# Substitutions in an antibody Fv modelled against YgaV

The binder covered a surface of helices, loops and short strands, where charged side chains lay among cysteines and small or hydrophobic residues. The target was the putative HTH-type transcriptional regulator YgaV from Desulfuromonadia. All structures and binding outcomes here were computed, and none was measured in an experiment.

Target sequence: MTVEMPNEAVFRQQALILRILGHPVRLRIVAGLSGRCSCVKEIWECLGLPQAVVSQHLKVMKDNGILEARRDGTRVCYSLRNPQLAEMVKLLPLDR

Starting Fv: VH: QVKLVESGGGVVQPGRSLRLSCEASGFTFSFQEMHWVRQAPGKGLEWVAVIMWNGRKKYYADSVKGRFTISRDNSKNTVFMQMDSLRAEDTAVYYCHRMDWVGGKMESYWGQGTLVTVSS VL: DIQMTQSPSTLSASVGDRVTITCRASQSVYDYLAWYQQKAGKAPKLLIYKASNLQSGVPSRFSGSGSETDFTLTISSLQPDDVATYYCQQYKNPRETFGQGTKVEIK

Folding the sequences together gives this model.
């Protein structure tokens, strides 16, 4: 029999978000997203990484509620569902 | 406290060059796109250029493309604009500008501007 | 480039009047539209982001509406402190173009 902790579902959800962000490419994506929807091509060009690699990470983040997707003509563009995640990630010592 | 400080403006003759600088502080510069926006005396705001956060992508207004070059030095938290082949119509106050999320809201930051005057 | 067309170019109204400024984009910018206020001799100040979100410290008499291509800035009751030039700006793409501006004056 398990004792239910206060707000356990919320903590489990936030822990999942942090686990998903625990990847170098996904950290860079979140840190680099601005206040607009960025199309996939802009993201991989800014990262300097292959389109297939970036698209896989974008899908993981979308499927886990970190990003939302919008169709812009023939392109798919992404934005942060919660922009405070970018603020949080930028608190890390990511500038060397 | 986010702070943007432009410098490098002055009076030059047509056809000459100037280099503008914008020194930034109070945020993680390496992950921010940075913009130049200009305003001719008595006129409206005109977007001029952007450099994306890692420097790989740059975009220019058609009126300056081929003459102006935006660049950045992330180790110095500085964005530059090299302005070549200057024309009278480039006379303006030049601002550096950025937008970012702060406390769950979008914030807009502008420097004080630096005046460029192109006249004979 | 996405062209932003504001109207009117100049607006003269009395204190307490409802003021409406419109901004039309040459193509959809979704809701990635900002409104700025600029007073003489000063840098622009953000009033509204994402078409309708009021920036901190901006009086509640300011509001924004619209989406896609047609946007409106409204001042519900014009005050003397609102004398300024107002600009819309799209930020849907990195080439963040501005409208031509609307100068608001008191009669």
């Amino acid at each position: 029999m398990t004792v239910e902790m206060p707000n356990e579902a919320v903590f489990r959800q936030q822990a999942l978000i942090l686990r998903i962000l625990g990847h170098p490419v996904r950290l860079r994506i979140v840190a680099g997203l601005s206040g607009r929807c960025s199309c996939v091509k802009e993201i991989w060009e800014c990262l300097g990484l292959p389109q297939a690699v970036v698209s896989q990470h974008l899908k993981v983040m979308k499927d886990n509620g970190i990003l939302e997707a919008r169709r812009d003509g023939t392109r798919v563009c992404y934005s942060l569902r919660n922009p405070q995640l970018a603020e949080m990630v930028k608190l890390l010592p990511l500038d060397r | 406290q986010v702070k943007l400080v432009e410098s490098g403006g002055g009076v030059v003759q047509p056809g000459r060059s100037l280099r503008l600088s914008c020194e930034a502080s109070g945020f993680t510069f390496s992950f921010q796109e940075m913009h130049w926006v200009r305003q001719a005396p008595g006129k409206g705001l005109e977007w001029v250029a952007v450099i994306m956060w890692n420097g790989r992508k740059k975009y220019y207004a058609d009126s300056v493309k081929g003459r102006f070059t935006i660049s950045r030095d992330n180790s110095k938290n500085t964005v530059f604009m090299q302005m070549d082949s200057l024309r009278a119509e480039d006379t303006a106050v030049y601002y550096c500008h950025r937008m970012d999320w702060v406390g769950g809201k979008m914030e807009s930051y502008w420097g004080q501007g630096t005046l460029v005057t192109v006249s004979s | 480039d996405i062209q932003m067309t504001q109207s009117p170019s100049t607006l003269s109204a009395s204190v307490g009047d409802r003021v409406t400024i419109t901004c039309r984009a040459s193509q959809s910018v979704y809701d990635y539209l900002a409104w700025y206020q600029q007073k003489a001799g000063k840098a622009p100040k953000l009033l509204i982001y994402k078409a309708s979100n009021l920036q901190s410290g901006v009086p509640s008499r300011f509001s924004g509406s619209g989406s896609e291509t047609d946007f409106t800035l409204t001042i519900s009751s014009l005050q003397p402190d609102d004398v300024a030039t107002y600009y819309c700006q799209q930020y849907k793409n990195p080439r963040e173009t501005f409208g031509q501006g609307t100068k608001v004056e008191i009669k």

Numbering is sequential along each chain. Binder residues carry VH or VL, and unprefixed residues belong to the target. Each mutant was compared with the parent sequence, meaning the best design up to that point.

## 1. VL P94->L

Within the binder, VL P94->L sharply decreased predicted affinity. The CDR-L3 proline had rested against target E42, but the mutant could not be placed reliably. Proline restricts the backbone, so leucine may have loosened the loop.

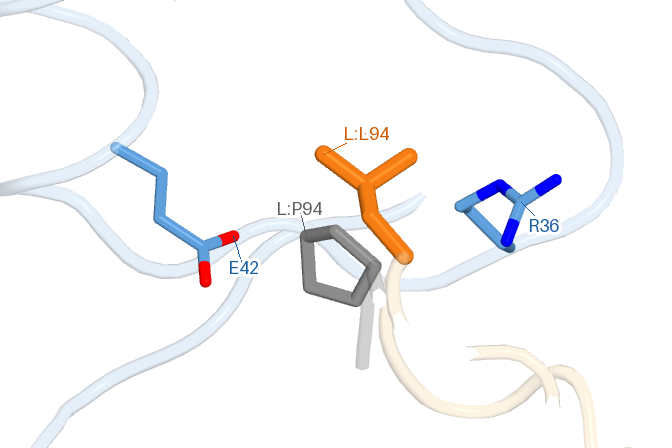
VL P94->L near target R36 and E42, with the old side chain gray, the new one orange and target residues blue. The close-ups each come from a single predicted structure, whose polar contacts are dashed; some don't hold up in repeat predictions, and the text doesn't count them.

## 2. VL Y32->N

Relative to the parent sequence, VL Y32->N seemed to strongly disfavor the modelled complex. This CDR-L1 tyrosine had lain across the target loop G35, R36 and C37 and hydrogen-bonded to the C37 backbone. No dependable binding mode emerged with asparagine, which was probably too small to cover that loop.

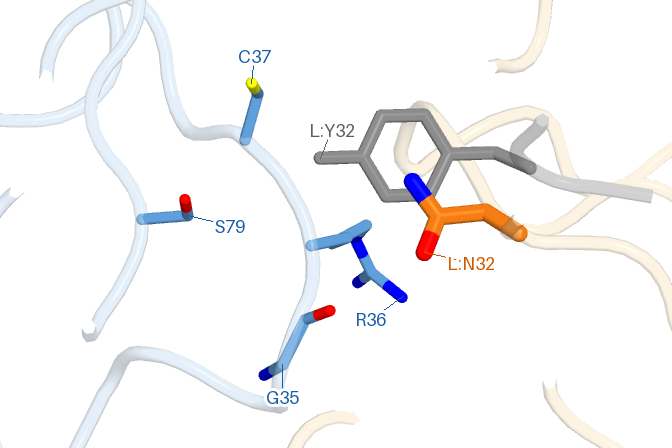
VL Y32->N beside target G35, R36, C37 and S79.

## 3. VH S30->R, W53->Y and N54->L

Introduced together, VH S30->R, W53->Y and N54->L severely compromised predicted affinity. In CDR-H1, VH R30 replaced a hydrogen bond to target D95 with a salt bridge. In CDR-H2, VH Y53 still touched G32 but lost the tryptophan's hydrogen bond there and its packing against C46 and L47. VH L54 gave up a hydrogen bond to the C46 backbone and only grazed the surface.

Contacts with E45, E87 and D72 also thinned. The losses apparently outweighed the salt bridge, though no single substitution could be blamed.

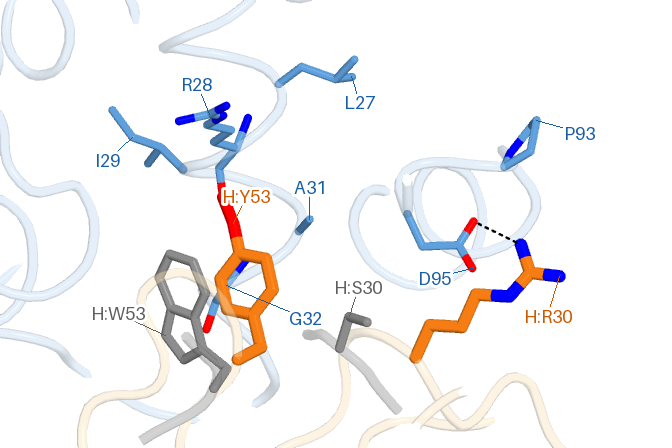
VH W53->Y and S30->R near target R28, A31, G32 and D95.

## 4. VH W101->Y, VH G104->R and VL P94->L

In models of the complex, the mutant with VH W101->Y, VH G104->R and VL P94->L bound far less favorably than the parent sequence. Its position was uncertain. In CDR-H3, VH W101 had covered G35, P83 and E87, and the VH G104 backbone had hydrogen-bonded to E87. Because VL P94->L was damaging alone, little could be concluded about the VH substitutions.

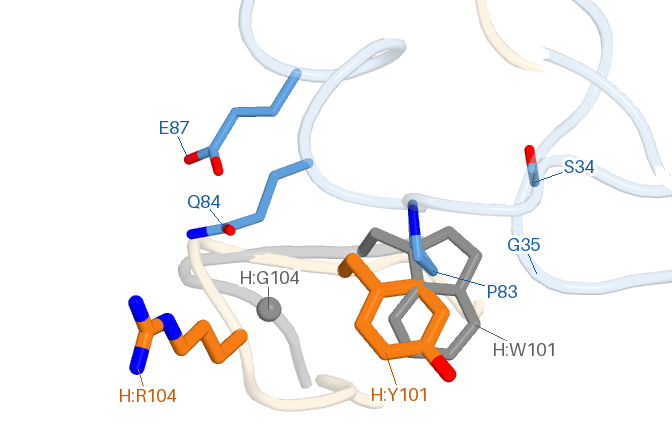
VH W101->Y and G104->R near target G35, P83, Q84 and E87.

## 5. VL Y91->E

The VL Y91->E change greatly lowered the binder's predicted affinity. The CDR-L3 tyrosine had only brushed G35 and R36. Glutamate made a backbone hydrogen bond to R36 but no salt bridge, and VL Y32 lost its bond to C37. Another acid may have been unwelcome where VH E33 and VL E96 already paired with R36, but the contacts did not explain so large a drop.

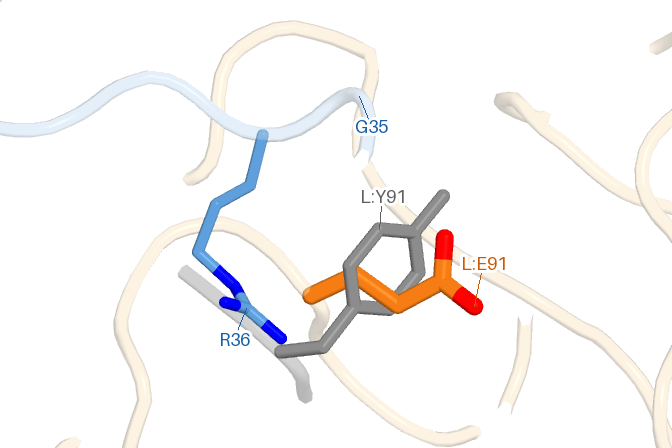
VL Y91->E beside target G35 and R36.

## 6. VH F29->Y, F31->Y and W101->F

Compared with the parent sequence, VH F29->Y, F31->Y and W101->F were predicted to strongly disfavor complex formation. No reliable arrangement was found. VH F29 had made no steady contact, whereas VH F31 had packed against A31, K90 and L94, and VH W101 against G35, P83 and E87. Added hydroxyls or the smaller CDR-H3 ring could have been responsible, so keeping residues aromatic was no guarantee.

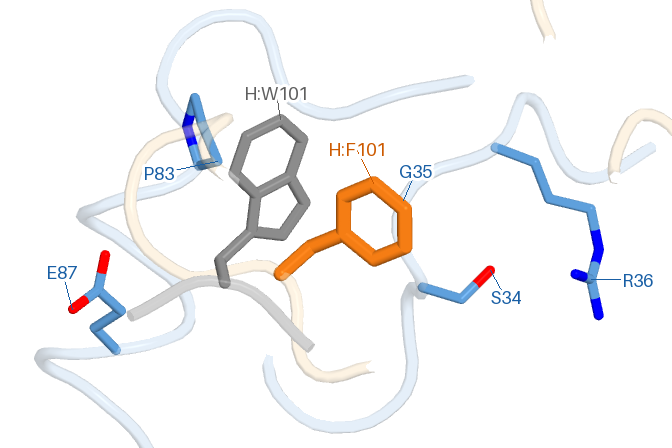
VH W101->F, laid onto the earlier design's pose, near target G35, P83 and E87.

## 7. VL Y32->D

Placed in the binder, VL Y32->D gave a much weaker predicted affinity. Aspartate formed a salt bridge with R70, and VH T28 picked up contact with K90, but the tyrosine's contacts with G35, R36 and C37 vanished. As with asparagine, a short polar side chain seemed a poor replacement for the ring.

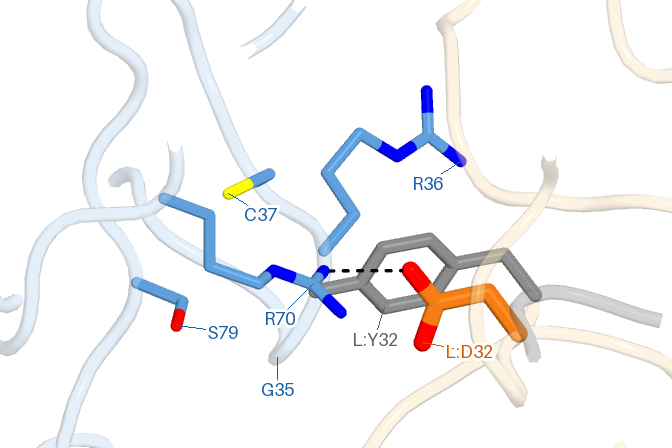
VL Y32->D near target G35, R36, C37 and R70.

## 8. VL Y30->W

In the computed complex, the VL Y30->W mutant bound more favorably than the parent sequence. This CDR-L1 tyrosine had packed against strand residues R70 and D72 and hydrogen-bonded to D72 and the R71 backbone. Tryptophan lost those bonds, kept the packing and also reached C37 and C77.

Broader coverage apparently mattered more than hydrogen bonding, since VL Y32 also lost its bond to C37. This mutant became the parent sequence.

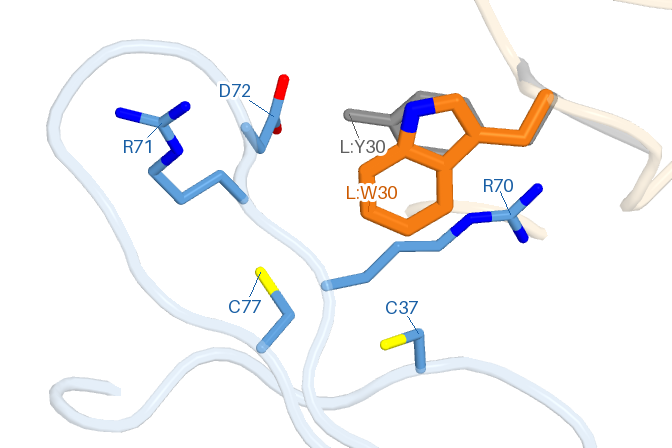
VL Y30->W against target C37, R70, R71, D72 and C77.

## 9. VH F31->S

Within the new parent sequence, VH F31->S decreased predicted affinity. Phenylalanine had spanned target A31 and L94, while serine reached only A31, and VH K57 slipped off C46. This nonpolar patch seemed to prefer a larger hydrophobic partner.

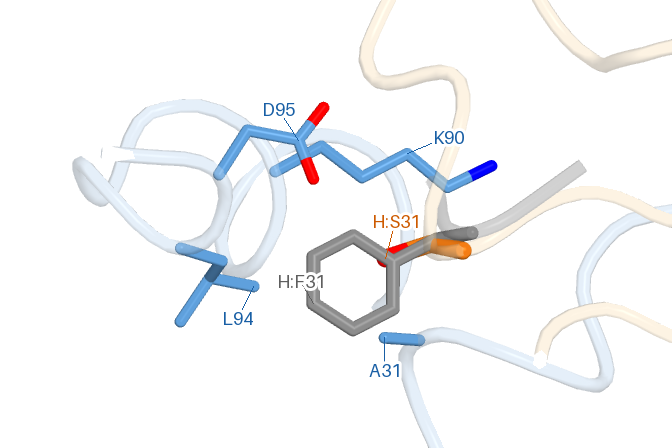
VH F31->S near target A31, K90, L94 and D95.

## 10. VL W30->R, Y32->F and N93->E

Against the parent sequence, VL W30->R, Y32->F and N93->E seemed to heavily disfavor the modelled complex, leaving no trustworthy orientation. VL W30 had covered C37, R70, D72 and C77, VL Y32 had lain on the G35 to C37 loop, and VL N93 had hardly reached R36. Replacing the indole with a positive charge near R70 was a plausible cause, but it was not tested alone.

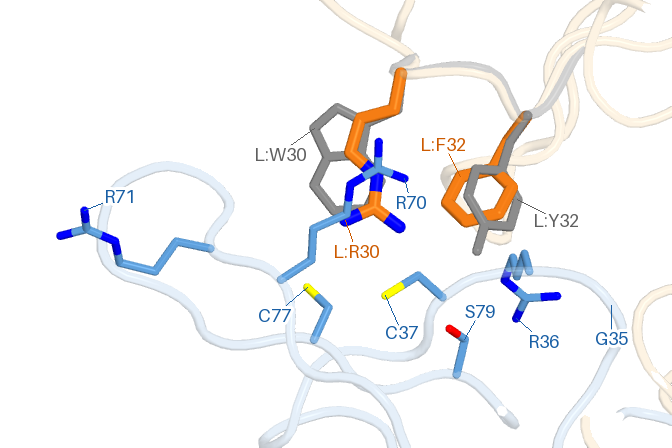
VL W30->R and Y32->F, laid onto the earlier design's pose, near target R36, C37, R70 and C77.

## 11. VH S30->N

Introduced into the binder, VH S30->N left predicted affinity about the same. Serine had hydrogen-bonded to D95, and asparagine packed against that residue and bonded to its backbone. VH W101 gained contact with S34, while VH N54 lost its hold on C46. The exchanges appeared to balance, and serine was kept.

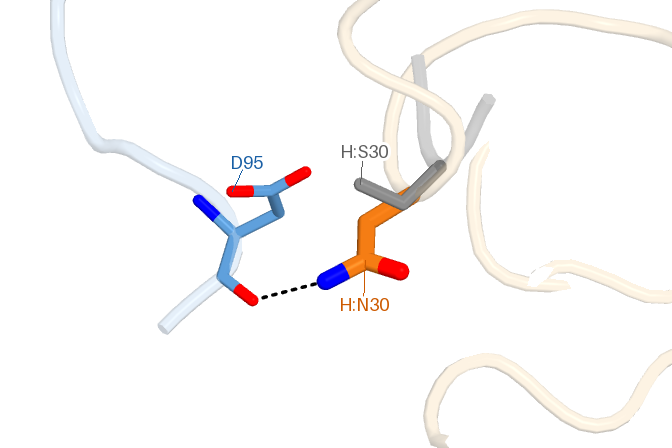
VH S30->N beside target D95.

## 12. VH N54->F, VH G103->I and VL Y91->R

When modelled with the target, the mutant with VH N54->F, VH G103->I and VL Y91->R bound more favorably than the parent sequence. VH F54 left C46 and packed against R28, whose flat guanidinium group can suit an aromatic ring. VH I103 kept the backbone hydrogen bond to E87. VL R91 hydrogen-bonded to the G35 backbone, despite sitting near the like charge of R36.

Elsewhere, VH W53 reached I43, VH E33 packed against R36, and the VH F29 backbone bonded to D95. VH K57, VH W101 and VL W30 lost contact with C46, G35 and C37, respectively. The gain could not be assigned to one substitution, and all three entered the parent sequence.

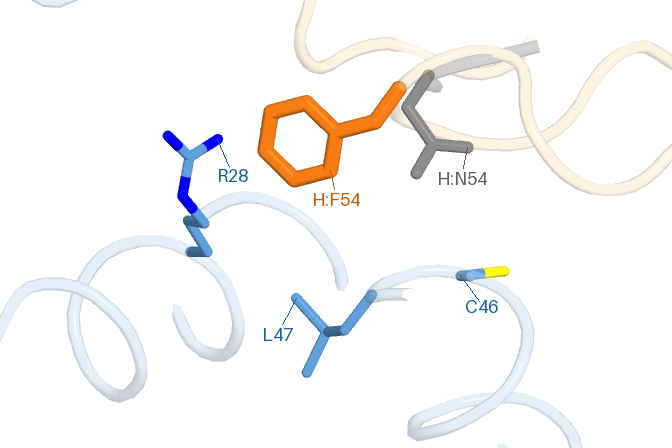
VH N54->F near target R28, C46 and L47.

## 13. VH Q32->D, W53->D and F54->N

Together, VH Q32->D, W53->D and F54->N steeply decreased predicted affinity, and the binder found no convincing placement. VH Q32 had only skimmed A31 and K90, but VH W53 had covered G32, I43, C46 and L47, and VH F54 had rested on R28. Swapping both rings for small polar groups probably left this largely hydrophobic surface without a partner.

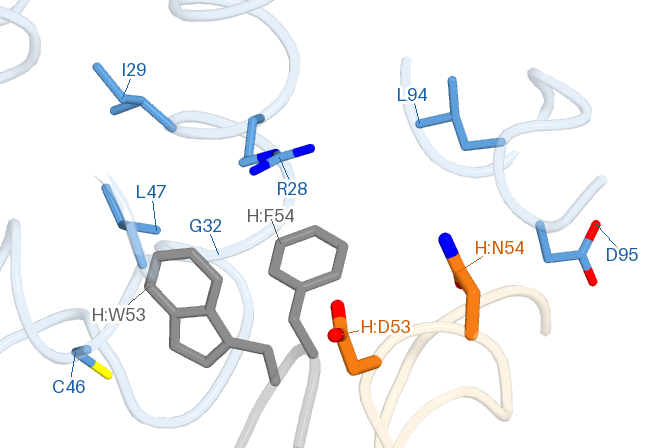
VH W53->D and F54->N near target R28, G32, C46 and L47.

## 14. VH Y59->W

Relative to the parent sequence, VH Y59->W was predicted to disfavor complex formation. The CDR-H2 tyrosine had scarcely touched E42 and E45. Tryptophan packed against E42, and VL W30 regained C37, so the contacts did not account for the decline.

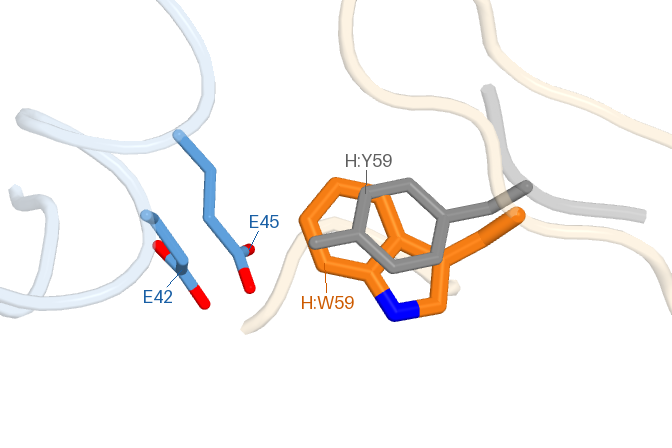
VH Y59->W beside target E42 and E45.

## 15. VH F54->I

Introduced alone, VH F54->I severely compromised predicted affinity. Isoleucine packed against L47 instead of R28. VH W53 lost I43, and VH W101 lost a backbone hydrogen bond to K90. In this background, a flat ring against R28 seemed to matter more than hydrophobicity alone.

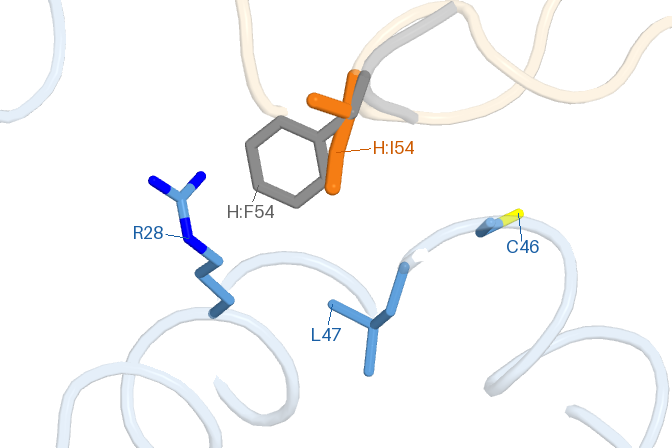
VH F54->I near target R28, C46 and L47.

## The final design

The best design was mutant 12, carrying VL Y30->W, VL Y91->R, VH N54->F and VH G103->I. Its predicted binding was far better than that of the starting Fv, and its interface was modelled with moderate confidence.

Final Fv: VH: QVKLVESGGGVVQPGRSLRLSCEASGFTFSFQEMHWVRQAPGKGLEWVAVIMWFGRKKYYADSVKGRFTISRDNSKNTVFMQMDSLRAEDTAVYYCHRMDWVIGKMESYWGQGTLVTVSS VL: DIQMTQSPSTLSASVGDRVTITCRASQSVWDYLAWYQQKAGKAPKLLIYKASNLQSGVPSRFSGSGSETDFTLTISSLQPDDVATYYCQQRKNPRETFGQGTKVEIK

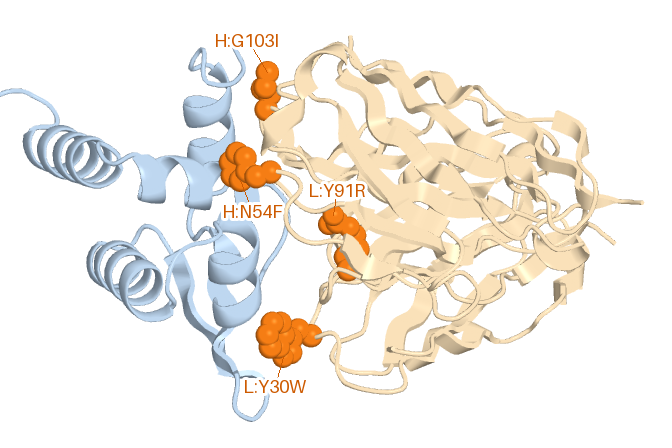
The final complex, with the target pale blue, the binder pale orange and side chains that differ from the start as orange spheres.

## What the predictions favored for YgaV

The predictions favored well-placed aromatic rings: tryptophan at VL 30 against R70, D72 and C77, tyrosine at VL 32 on R36 and C37, phenylalanine at VH 31 by A31, and phenylalanine at VH 54 on R28. VL P94 was worth keeping beside E42. VH W53 covered G32, I43, C46 and L47, and VH W101 covered P83 and E87, though neither was changed alone.

Salt bridges joined VH E33 and VL E96 to R36, VH K57 to E45, VH D100 to K90, VL E68 to R70 and VL K92 to D72, but none was tested directly. The CDR-H3 backbone bonded to E87, and serine or asparagine served at VH 30 beside D95. VH I103 and VL R91 were supported only in combination with VH F54.

The models argued against small polar residues at VL 32 or VH 31, glutamate at VL 91, leucine at VL 94, isoleucine at VH 54 and tryptophan at VH 59. A new salt bridge did not rescue predicted binding in either mutant that gained one while losing aromatic packing.